# Reading an Interface Swap by Swap: A Minibinder on a Myxococcia Phosphoesterase

Pro77 is the residue to notice first. It opens a run of three prolines, Pro77, Pro78 and Pro79, in a loop of the target, a phosphoesterase from Myxococcia (the sequence used may be one domain of it). A proline side chain is nonpolar and carries no charge, so it offers a partner a surface to lie against and little else.

The rest of the site is mixed. On one side are positive residues: Lys65 and Arg69 on a helix, with Ile68 between them, and Lys72 and Arg74 in a loop. On the other is a nonpolar patch built from Met1, Phe30, Pro52, Phe80, Leu82 and Leu84.

Target: MLIGVMADSHDHLTALEAAVKLFSERGVGFVIHAGDFVAPFSLSPMEALKCPWIGVFGNNDGEHKGLIRRSKGRIQPPPFDLNLDGKKVTVVHELTDEDRRRMDVEGTQIAIHAHTHQPSVESVGKVLYVNPGELSGWLYKRRTVAFIDTEGLKATIEDLALP

The binder is a helical minibinder of 85 residues.

Starting binder: GDIDLEEVMDRFVAAVRRVYGLPDLTEDEFLERIEEEDRKFMGQLMVALMMLAPRLSEEELEKLMESLEEAFEKHLREMERKRQQ

Here is the predicted structure of the unmutated complex.
């Protein structure tokens, strides 16, 4: 199964719309947003997804009640653990040393994180760590998403083009 | 198969709200009031529902909904036991 991953969208509606379109074109089976949506209105593009999605709150997500309502409970406090295609997935926004220890002990296979706005793919021990980078491009002028192939436990970072 | 996934999710949250003992709250009020650990567990069940429902017949979907409701009930009994220790 292919997972589409994004984070740090920071109210950028056009980037969210582009990411949703890209994920649909690539046939992703699940989407994860690793936090910093910011305003609840920014969830509107997610309505066009044809596959399930979940997210976690980031450090700039101050309107938790609005985000919970608008997502119908899809956005959870980190850490959030789930199983996708038989793989143990953990989602956080900011990755801490305590998170790394917990993931290692509990057998996490895919760790999704964000916060730094810098994309990365790194295998440490049995854990594949993926940061999709910033969707918005506000901080580093580079809009990225990630794709995770659960069968091979592999990830790629891709630049997002705006229309 | 073109189910209304939003309607399925609404039905699931309503069932969870009844089991949780807050049937008089609106869905929005319930989602804001539910305890964090219980909402995380509900979120995990929601993922299972979202992944499976599009591939199910109406009869199979009803069985899945019942199974998920039972799983949530079991979770609540376990949490109540832990909170009383």
């Amino acid at each position: 199964m292919l997972i589409g991953v994004m984070a740090d969208s920071h109210d950028h509606l056009t980037a969210l719309e582009a990411a949703v379109k890209l994920f649909s074109e690539r046939g992703v089976g699940f989407v994860i947003h690793a936090g910093d949506f910011v305003a609840p209105f920014s969830l509107s593009p997610m309505e066009a997804l044809k596959c399930p999605w979940i997210g976690v709150f980031g450090n700039n997500d101050g309107e938790h009640k609005g985000l919970i309502r608008r997502s119908k409970g899809r956005i959870q406090p980190p850490p959030f653990d789930l199983n996708l295609d038989g793989k143990k997935v953990t989602v956080v926004h900011e990755l801490t040393d305590e998170d790394r220890r917990r993931m290692d002990v509990e057998g996490t296979q895919i760790a999704i994180h964000a916060h730094t706005h810098q994309p990365s793919v790194e295998s440490v021990g049995k854990v594949l760590y993926v940061n999709p980078g910033e969707l918005s491009g506000w901080l580093y002028k580079r809009r990225t998403v990630a794709f995770i192939d659960t069968e091979g436990l592999k990830a790629t970072i891709e630049d997002l083009a705006l229309p | 198969g073109d189910i209304d996934l939003e309607e399925v999710m609404d039905r699931f949250v309503a069932a969870v709200r009844r089991v949780y003992g807050l049937p008089d709250l609106t869905e929005d009020e319930f989602l804001e009031r539910i305890e964090e650990e219980d909402r995380k567990f509900m979120g995990q069940l929601m993922v299972a529902l979202m992944m499976l429902a599009p591939r199910l017949s109406e009869e199979e979907l009803e069985k899945l909904m019942e199974s998920l409701e039972e799983a949530f009930e079991k979770h609540l009994r376990e949490m109540e036991r832990k909170r009383q220790q």

In the starting model, three binder helices face the target. On helix 1, Glu6 and Asp10 form salt bridges with the target's Lys72. On helix 2, Asp28, Leu31 and Glu32 sit near Lys65, Arg69 and Lys72. Helix 3 does the most: Glu36, Arg39 and Lys40 meet the proline loop, Gln44 meets Phe80 and Asp81, and Val47, Met50 and Met51 cover the nonpolar patch.

Structures and binding changes alike are computed by models, not measured in a laboratory. Each design below is compared with the parent sequence, meaning the best one so far. Try to guess each outcome before reading on.

## 1. E6D + V47A

This design shortens an acid on helix 1 and trims a nonpolar side chain on helix 3. The predicted effect is negative, and the parent sequence stays as it was.

In the parent, Glu6 pairs with the target's Lys72; Asp6 pairs with Arg74 instead, so a salt bridge survives. Val47 lies against Phe30 and Leu82, while Ala47 makes only slight contact with Phe30, Ile54 and Leu82. A likely reason is that alanine is too small to fill the space valine did, though the two swaps are not separated here.

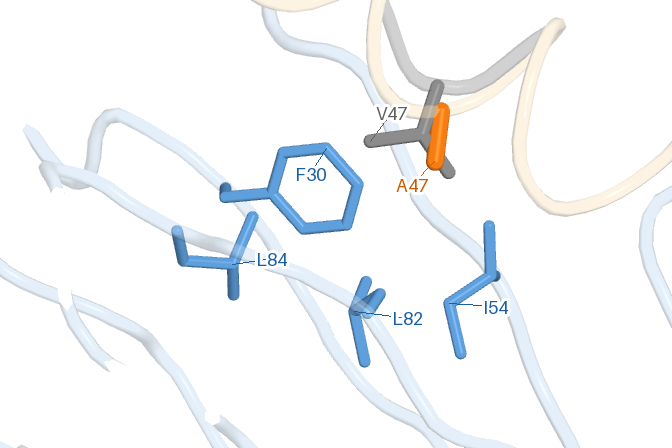
Close-up of V47A, with the old side chain in gray, the new one in orange and the target's Phe30, Ile54, Leu82 and Leu84 in blue. In every panel, a dashed line is a polar contact in that particular model; the description keeps to bonds found in a majority of the models.

## 2. E36K + K40E

Both swaps sit on helix 3 beside the proline loop, and together they exchange a negative and a positive charge. The pair is strongly disfavored by the calculation, and the parent sequence is kept.

Before the change, Glu36 and Lys40 both rest against Pro77, and the Lys40 side chain also hydrogen-bonds to the backbone of Pro79. Afterward, the model cannot place either new side chain with confidence. The new contacts therefore explain little. One inference is that losing Lys40's hold on the loop hurts, but nothing here separates its share from that of position 36.

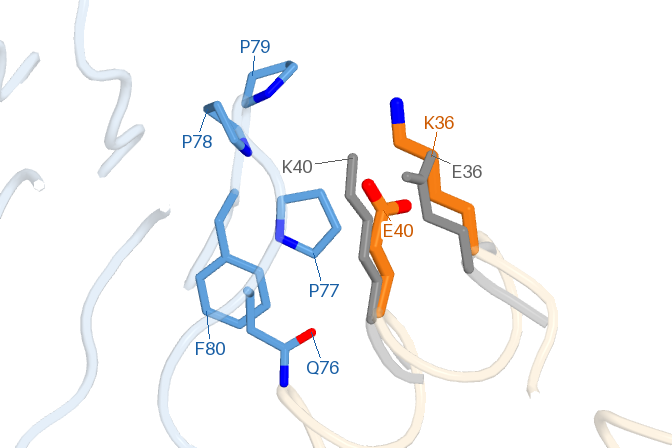
Close-up of K40E and E36K, with the target's Gln76, Pro77, Pro78, Pro79 and Phe80.

## 3. V16Y + D28E

One swap puts a large aromatic residue on helix 1, and the other lengthens an acid on helix 2. Computed binding is essentially unchanged, so the parent sequence is not replaced.

Position 16 has no steady contact with the target before or after. At position 28, Asp28 lies against the target's Arg69, and Glu28 does the same while adding a salt bridge. That looks like an improvement, yet the prediction does not register one. Perhaps the extra pairing adds little because an acid was already beside Arg69.

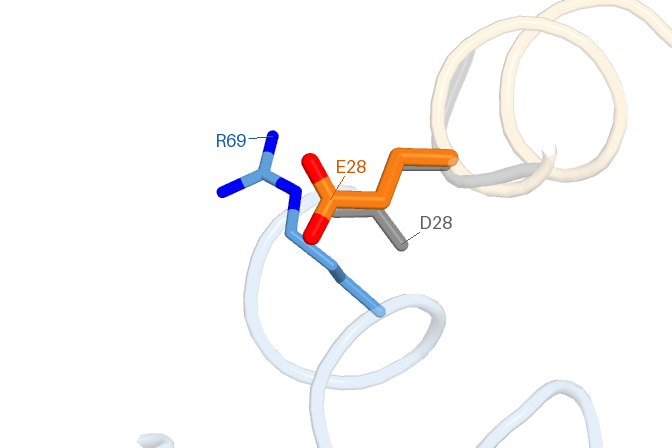
Close-up of D28E, with the target's Arg69.

## 4. E36D + M51H

Both swaps are on helix 3: a shorter acid near the proline loop, and a histidine in place of a methionine at the nonpolar patch. Predicted affinity falls, and the parent sequence carries on.

Asp36 still rests against Pro77, as Glu36 did. Met51 touches Met1 and Phe30 of the target; His51 keeps Met1, loses Phe30 and gains a hydrogen bond to Asp85. Nearby, the binder's Arg39 loses its hydrogen bonds to the backbone of Ile75 and to Gln76, keeping only the one made by its own backbone, while Met46 gains contact with Arg74. A plausible reason is that polar histidine suits the surface around Phe30 less well than methionine, but the Arg39 losses and E36D may also contribute.

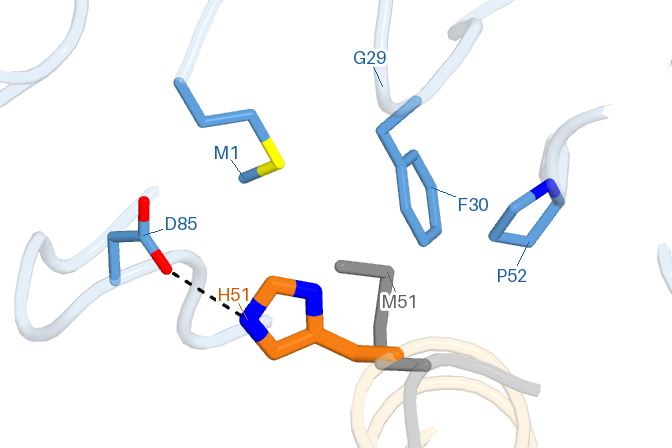
Close-up of M51H, with the target's Met1, Gly29, Phe30, Pro52 and Asp85.

## 5. M51S

This design changes position 51 alone, replacing methionine with a small polar serine. The result is a predicted loss, and the parent sequence stands.

Met51 lies against the target's Met1 and Phe30. Ser51 makes only faint contact with Phe30 and Leu84, and Met1 is no longer touched. Because the swap is tested by itself, the loss belongs to it. Serine is probably both too short and too polar to replace methionine on this nonpolar patch.

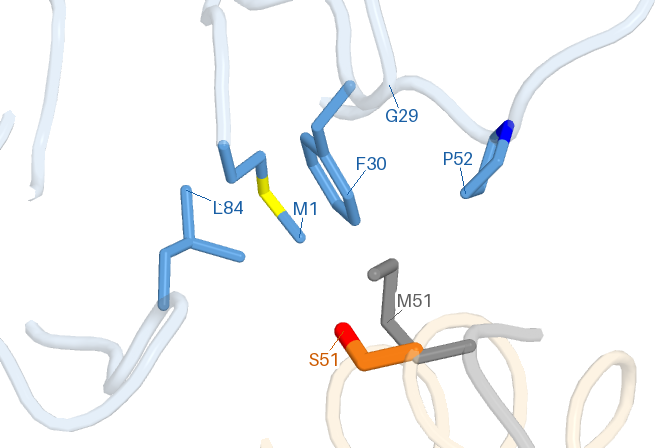
Close-up of M51S, with the target's Met1, Gly29, Phe30, Pro52 and Leu84.

## 6. E36L + R39K

Two helix 3 positions facing the proline loop change together: an acid becomes leucine, and arginine becomes lysine. The calculation disfavors the pair, leaving the parent sequence in place.

Leu36 keeps the contact with Pro77. Arg39 had hydrogen bonds to the backbone of Ile75 and to Gln76, including one from its own backbone. Lys39 has none of these and rests against Pro77 instead. Elsewhere, the binder's Glu32 gains a salt bridge with Lys65. One inference is that Lys39 keeps a positive charge near the loop without the hydrogen bonds that accompanied it. The effect of Leu36 cannot be read separately.

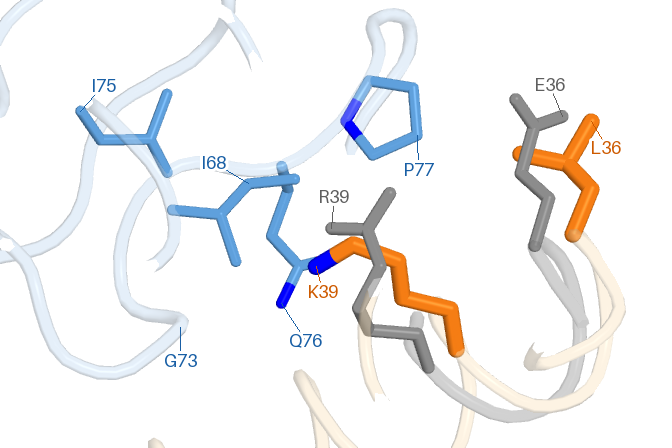
Close-up of R39K and E36L, with the target's Ile68, Gly73, Ile75, Gln76 and Pro77.

## 7. Q44E

This single swap on helix 3 turns a neutral glutamine into a negatively charged glutamate of similar size. Computed binding goes down, and the parent sequence remains.

Gln44 lies against the target's Phe80, and its side chain hydrogen-bonds to the backbone of Asp81. Glu44 still covers Phe80 but loses that hydrogen bond. Met46 picks up contact with Arg74, which does not rescue the prediction. The likely problem is charge: glutamate brings a negative group close to Asp81, which is itself negative.

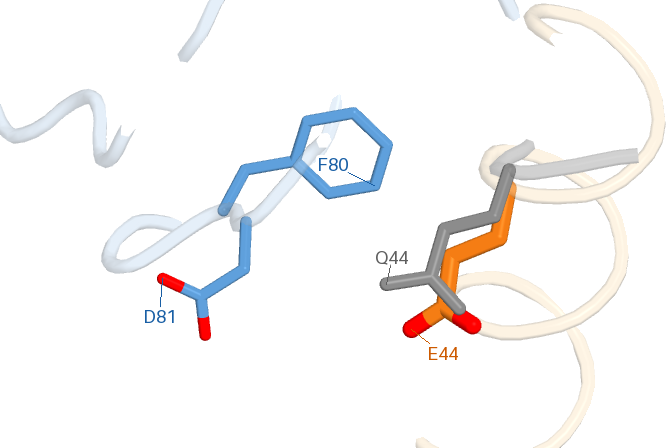
Close-up of Q44E, with the target's Phe80 and Asp81.

## 8. E36V + K82R

Position 36 returns, this time with a small nonpolar valine, alongside a conservative change on helix 4. The predicted effect is positive, so this design becomes the parent sequence, carrying both swaps forward.

Glu36 rests against Pro77, whereas Val36 only grazes it. Position 82 has no steady contact with the target in either version. The listed contacts thus become thinner while the prediction improves, and they do not explain the gain. An uncharged side chain may simply suit the surroundings of Pro77 better, but that is a tentative inference, since K82R came along too and leucine at position 36 arrived in a design that lost.

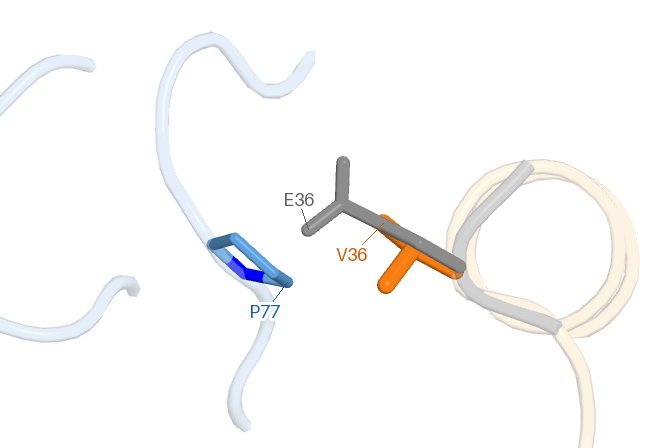
Close-up of E36V, with the target's Pro77.

## 9. R33Y + R39L

One arginine on helix 2 becomes tyrosine, and another on helix 3 becomes leucine. The calculation favors the combination, which becomes the new parent sequence with both swaps retained.

Tyr33, like Arg33, has no steady contact with the target. In the parent, Arg39 touches Ile68 and hydrogen-bonds to the backbone of Ile75 and to Gln76. Leu39 keeps only the hydrogen bond from its own backbone to Gln76, and now lies against Gln76 and Pro77. Around it, Leu5 gains contact with Lys72, and Leu31 with Lys65 and Arg69. In exchange, Glu6 loses salt bridges with Lys72 and Arg74, and Asp10 loses one with Lys72.

So several polar contacts disappear while predicted affinity rises. Nonpolar leucine may be a better match for Pro77 than a charged residue, though R33Y is not ruled out as a contributor.

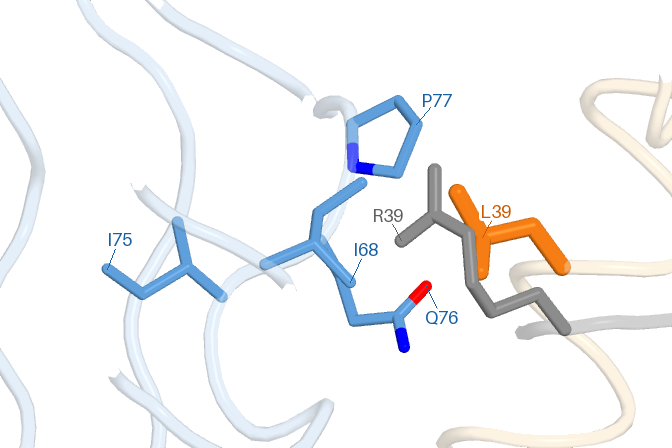
Close-up of R39L, with the target's Ile68, Ile75, Gln76 and Pro77.

## 10. D2E

This swap lengthens an acid in the loop before helix 1. The calculation sees no meaningful difference, and the parent sequence does not change.

Neither Asp2 nor Glu2 has steady contact with the target. The charge is also the same, so a flat prediction is unsurprising.

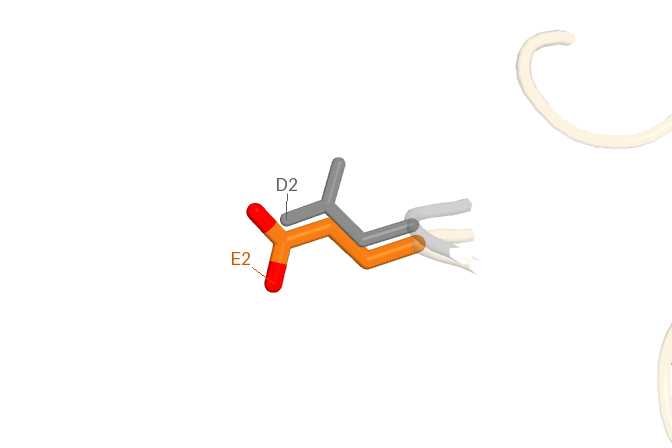
Close-up of D2E, where no target residue is close enough to be drawn.

## 11. M50D

Here a methionine on helix 3, at the nonpolar patch, becomes a negatively charged aspartate. The predicted loss is large, and the parent sequence is retained.

Met50 lies against the target's Pro52. Asp50 still touches Pro52 and even gains a salt bridge with Arg74. Met51 also adds contacts with Pro52 and Leu84, but Val47 loses Phe80 and Leu82. The probable lesson is that a salt bridge does not repay the cost of putting a charge into a nonpolar surface.

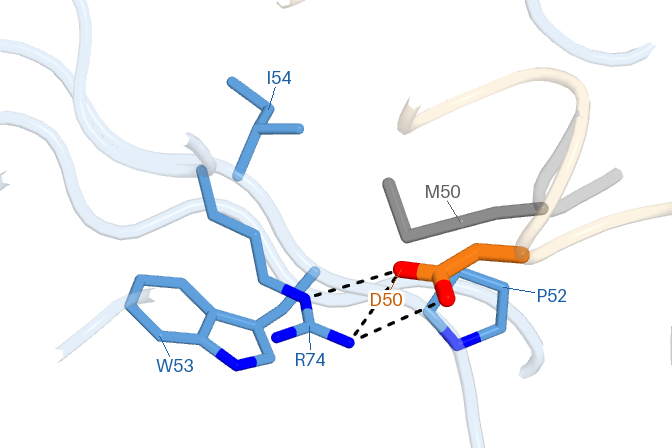
Close-up of M50D, with the target's Pro52, Trp53, Ile54 and Arg74.

## 12. L5A + L31R

Two leucines change: one on helix 1 to small alanine, one on helix 2 to positively charged arginine. Predicted affinity falls sharply, and the parent sequence holds.

Ala5 still touches Lys72, as Leu5 did. Leu31 spans Lys65, Ile68 and Arg69, but Arg31 keeps only Ile68. Leu39 also loses contact with Gln76. Arginine at position 31 probably meets repulsion from the target's positive Lys65 and Arg69, although the share due to L5A remains unknown.

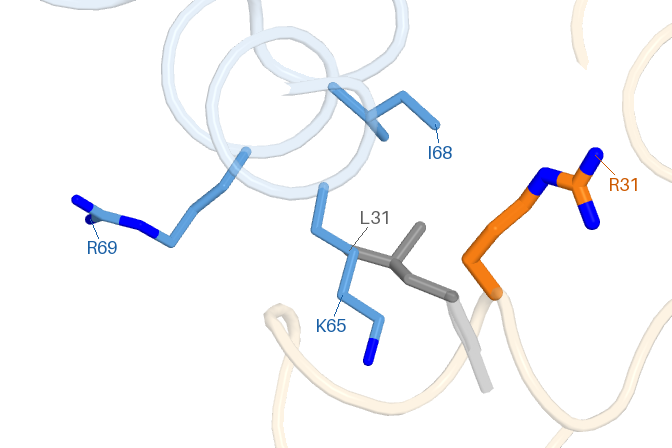
Close-up of L31R, with the target's Lys65, Ile68 and Arg69.

## 13. L31E + K40H

Position 31 now receives an acid, while Lys40 on helix 3 becomes histidine. The combination is disfavored by the calculation, so the parent sequence continues unchanged.

Glu31 keeps Lys65, Ile68 and Arg69 and adds a side-chain hydrogen bond to the backbone of Arg69. His40 trades Lys40's packing against Pro77 and its hydrogen bond to the backbone of Pro79 for contacts with Gln76 and Phe80. It also hydrogen-bonds to the backbone of Pro77 and, from its own backbone, to Gln76. Glu6 and Asp10 regain their salt bridges, while Leu5 loses Lys72, Leu39 loses Gln76 and Val47 loses Phe80.

With gains and losses this mixed, the contacts do not explain the result, nor do they show which swap is responsible.

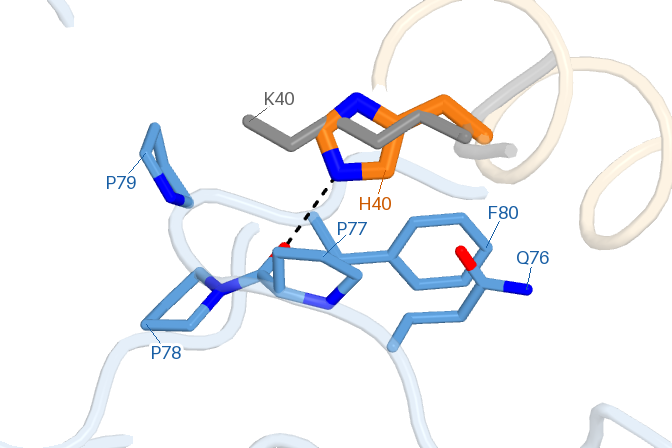
Close-up of K40H, with the target's Gln76, Pro77, Pro78, Pro79 and Phe80.

## 14. D28N + E32R

Two acids on helix 2 are replaced, one by neutral asparagine and the other by positive arginine. Computed binding stays about level, and the parent sequence is kept.

Asp28 has a salt bridge with Arg69; Asn28 has a hydrogen bond to it. Glu32 has a salt bridge with Lys65, whereas Arg32 places a like charge nearby. Met9 gains contact with Lys72 and Met50 with Arg74, while Leu31 loses Arg69. Like charges should repel, so a penalty would be expected, and the contacts do not clearly show why none appears.

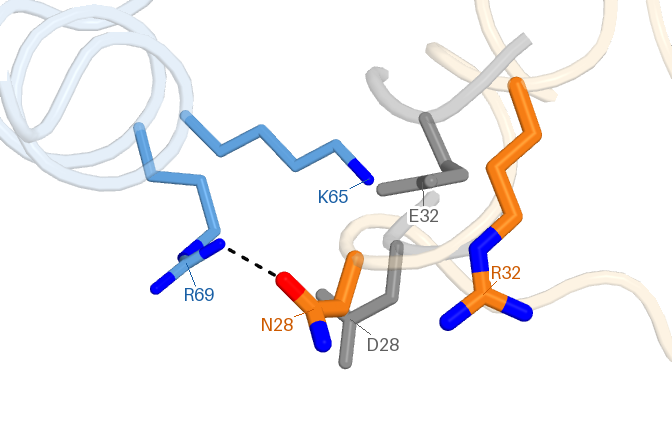
Close-up of D28N and E32R, with the target's Lys65 and Arg69.

## 15. M9F

This swap stands alone: a methionine on helix 1 becomes phenylalanine. It brings a predicted gain, and the design becomes the new parent sequence.

Met9 only skims the target's Lys72 and Gly73. Phe9 lies firmly against both and reaches Ile68 as well. Met50 gains contact with Arg74, while Leu39 loses Gln76. The larger aromatic side chain probably fills space that methionine left partly open.

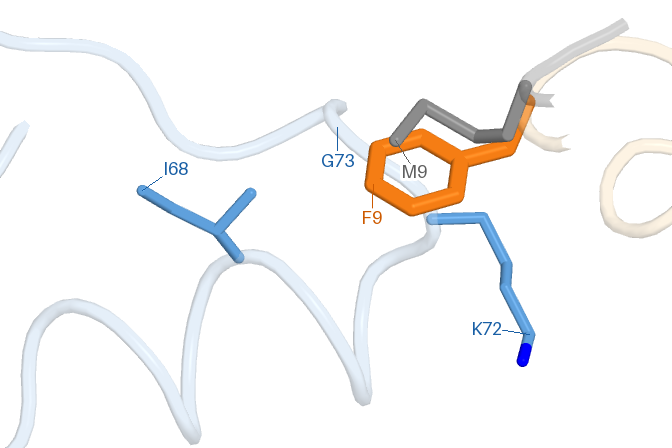
Close-up of M9F, with the target's Ile68, Lys72 and Gly73.

## What this target wants from a binder

The last parent sequence is the best overall. It carries M9F, R33Y, E36V, R39L and K82R, and its computed binding is far better than that of the starting binder.

Final binder: GDIDLEEVFDRFVAAVRRVYGLPDLTEDEFLEYIEVEDLKFMGQLMVALMMLAPRLSEEELEKLMESLEEAFEKHLREMERRRQQ

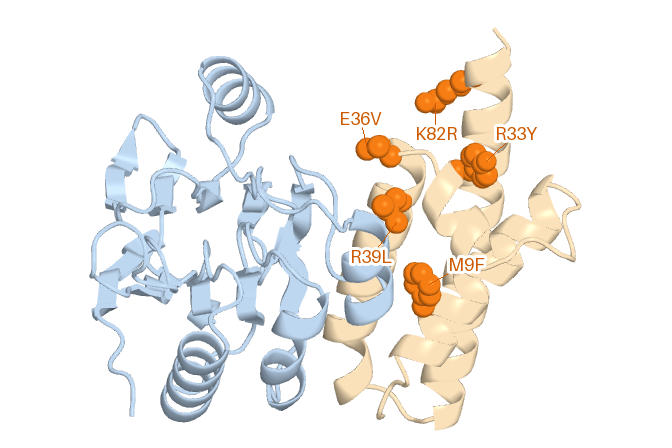
The whole final complex, with the target in pale blue, the binder in pale orange and the side chains that differ from the start shown as orange spheres.

The predictions favor nonpolar side chains across much of the interface. Position 51 wants methionine against Met1 and Phe30: serine alone loses, and histidine loses in company. Position 50 also wants methionine, near Pro52, and an acid there is predicted to be very costly. Position 47 appears to want at least the bulk of valine, though alanine was tested only with another swap. Position 9 rewards a large aromatic residue against Ile68, Lys72 and Gly73.

Facing the proline loop, leucine at 39 and valine at 36 appear in favored designs, but each arrived with a partner, and leucine at 36 appeared in a losing one. Lysine at 40 is worth keeping, since both designs that replaced it lost, again in company. Position 44 wants neutral glutamine, which covers Phe80 and hydrogen-bonds to the backbone of Asp81; an acid there is disfavored.

Near Lys65 and Arg69, leucine at 31 is the safest choice: the designs with arginine or glutamate there both lost, the arginine one heavily. Positions 28 and 32 look tolerant, so their salt bridges are less decisive than they appear.

Avoid charges on the nonpolar patch, and avoid small replacements where a side chain fills space. Above all, do not simply count contacts: in these predictions, an added salt bridge can accompany a loss, and a thinner set of contacts can accompany a gain.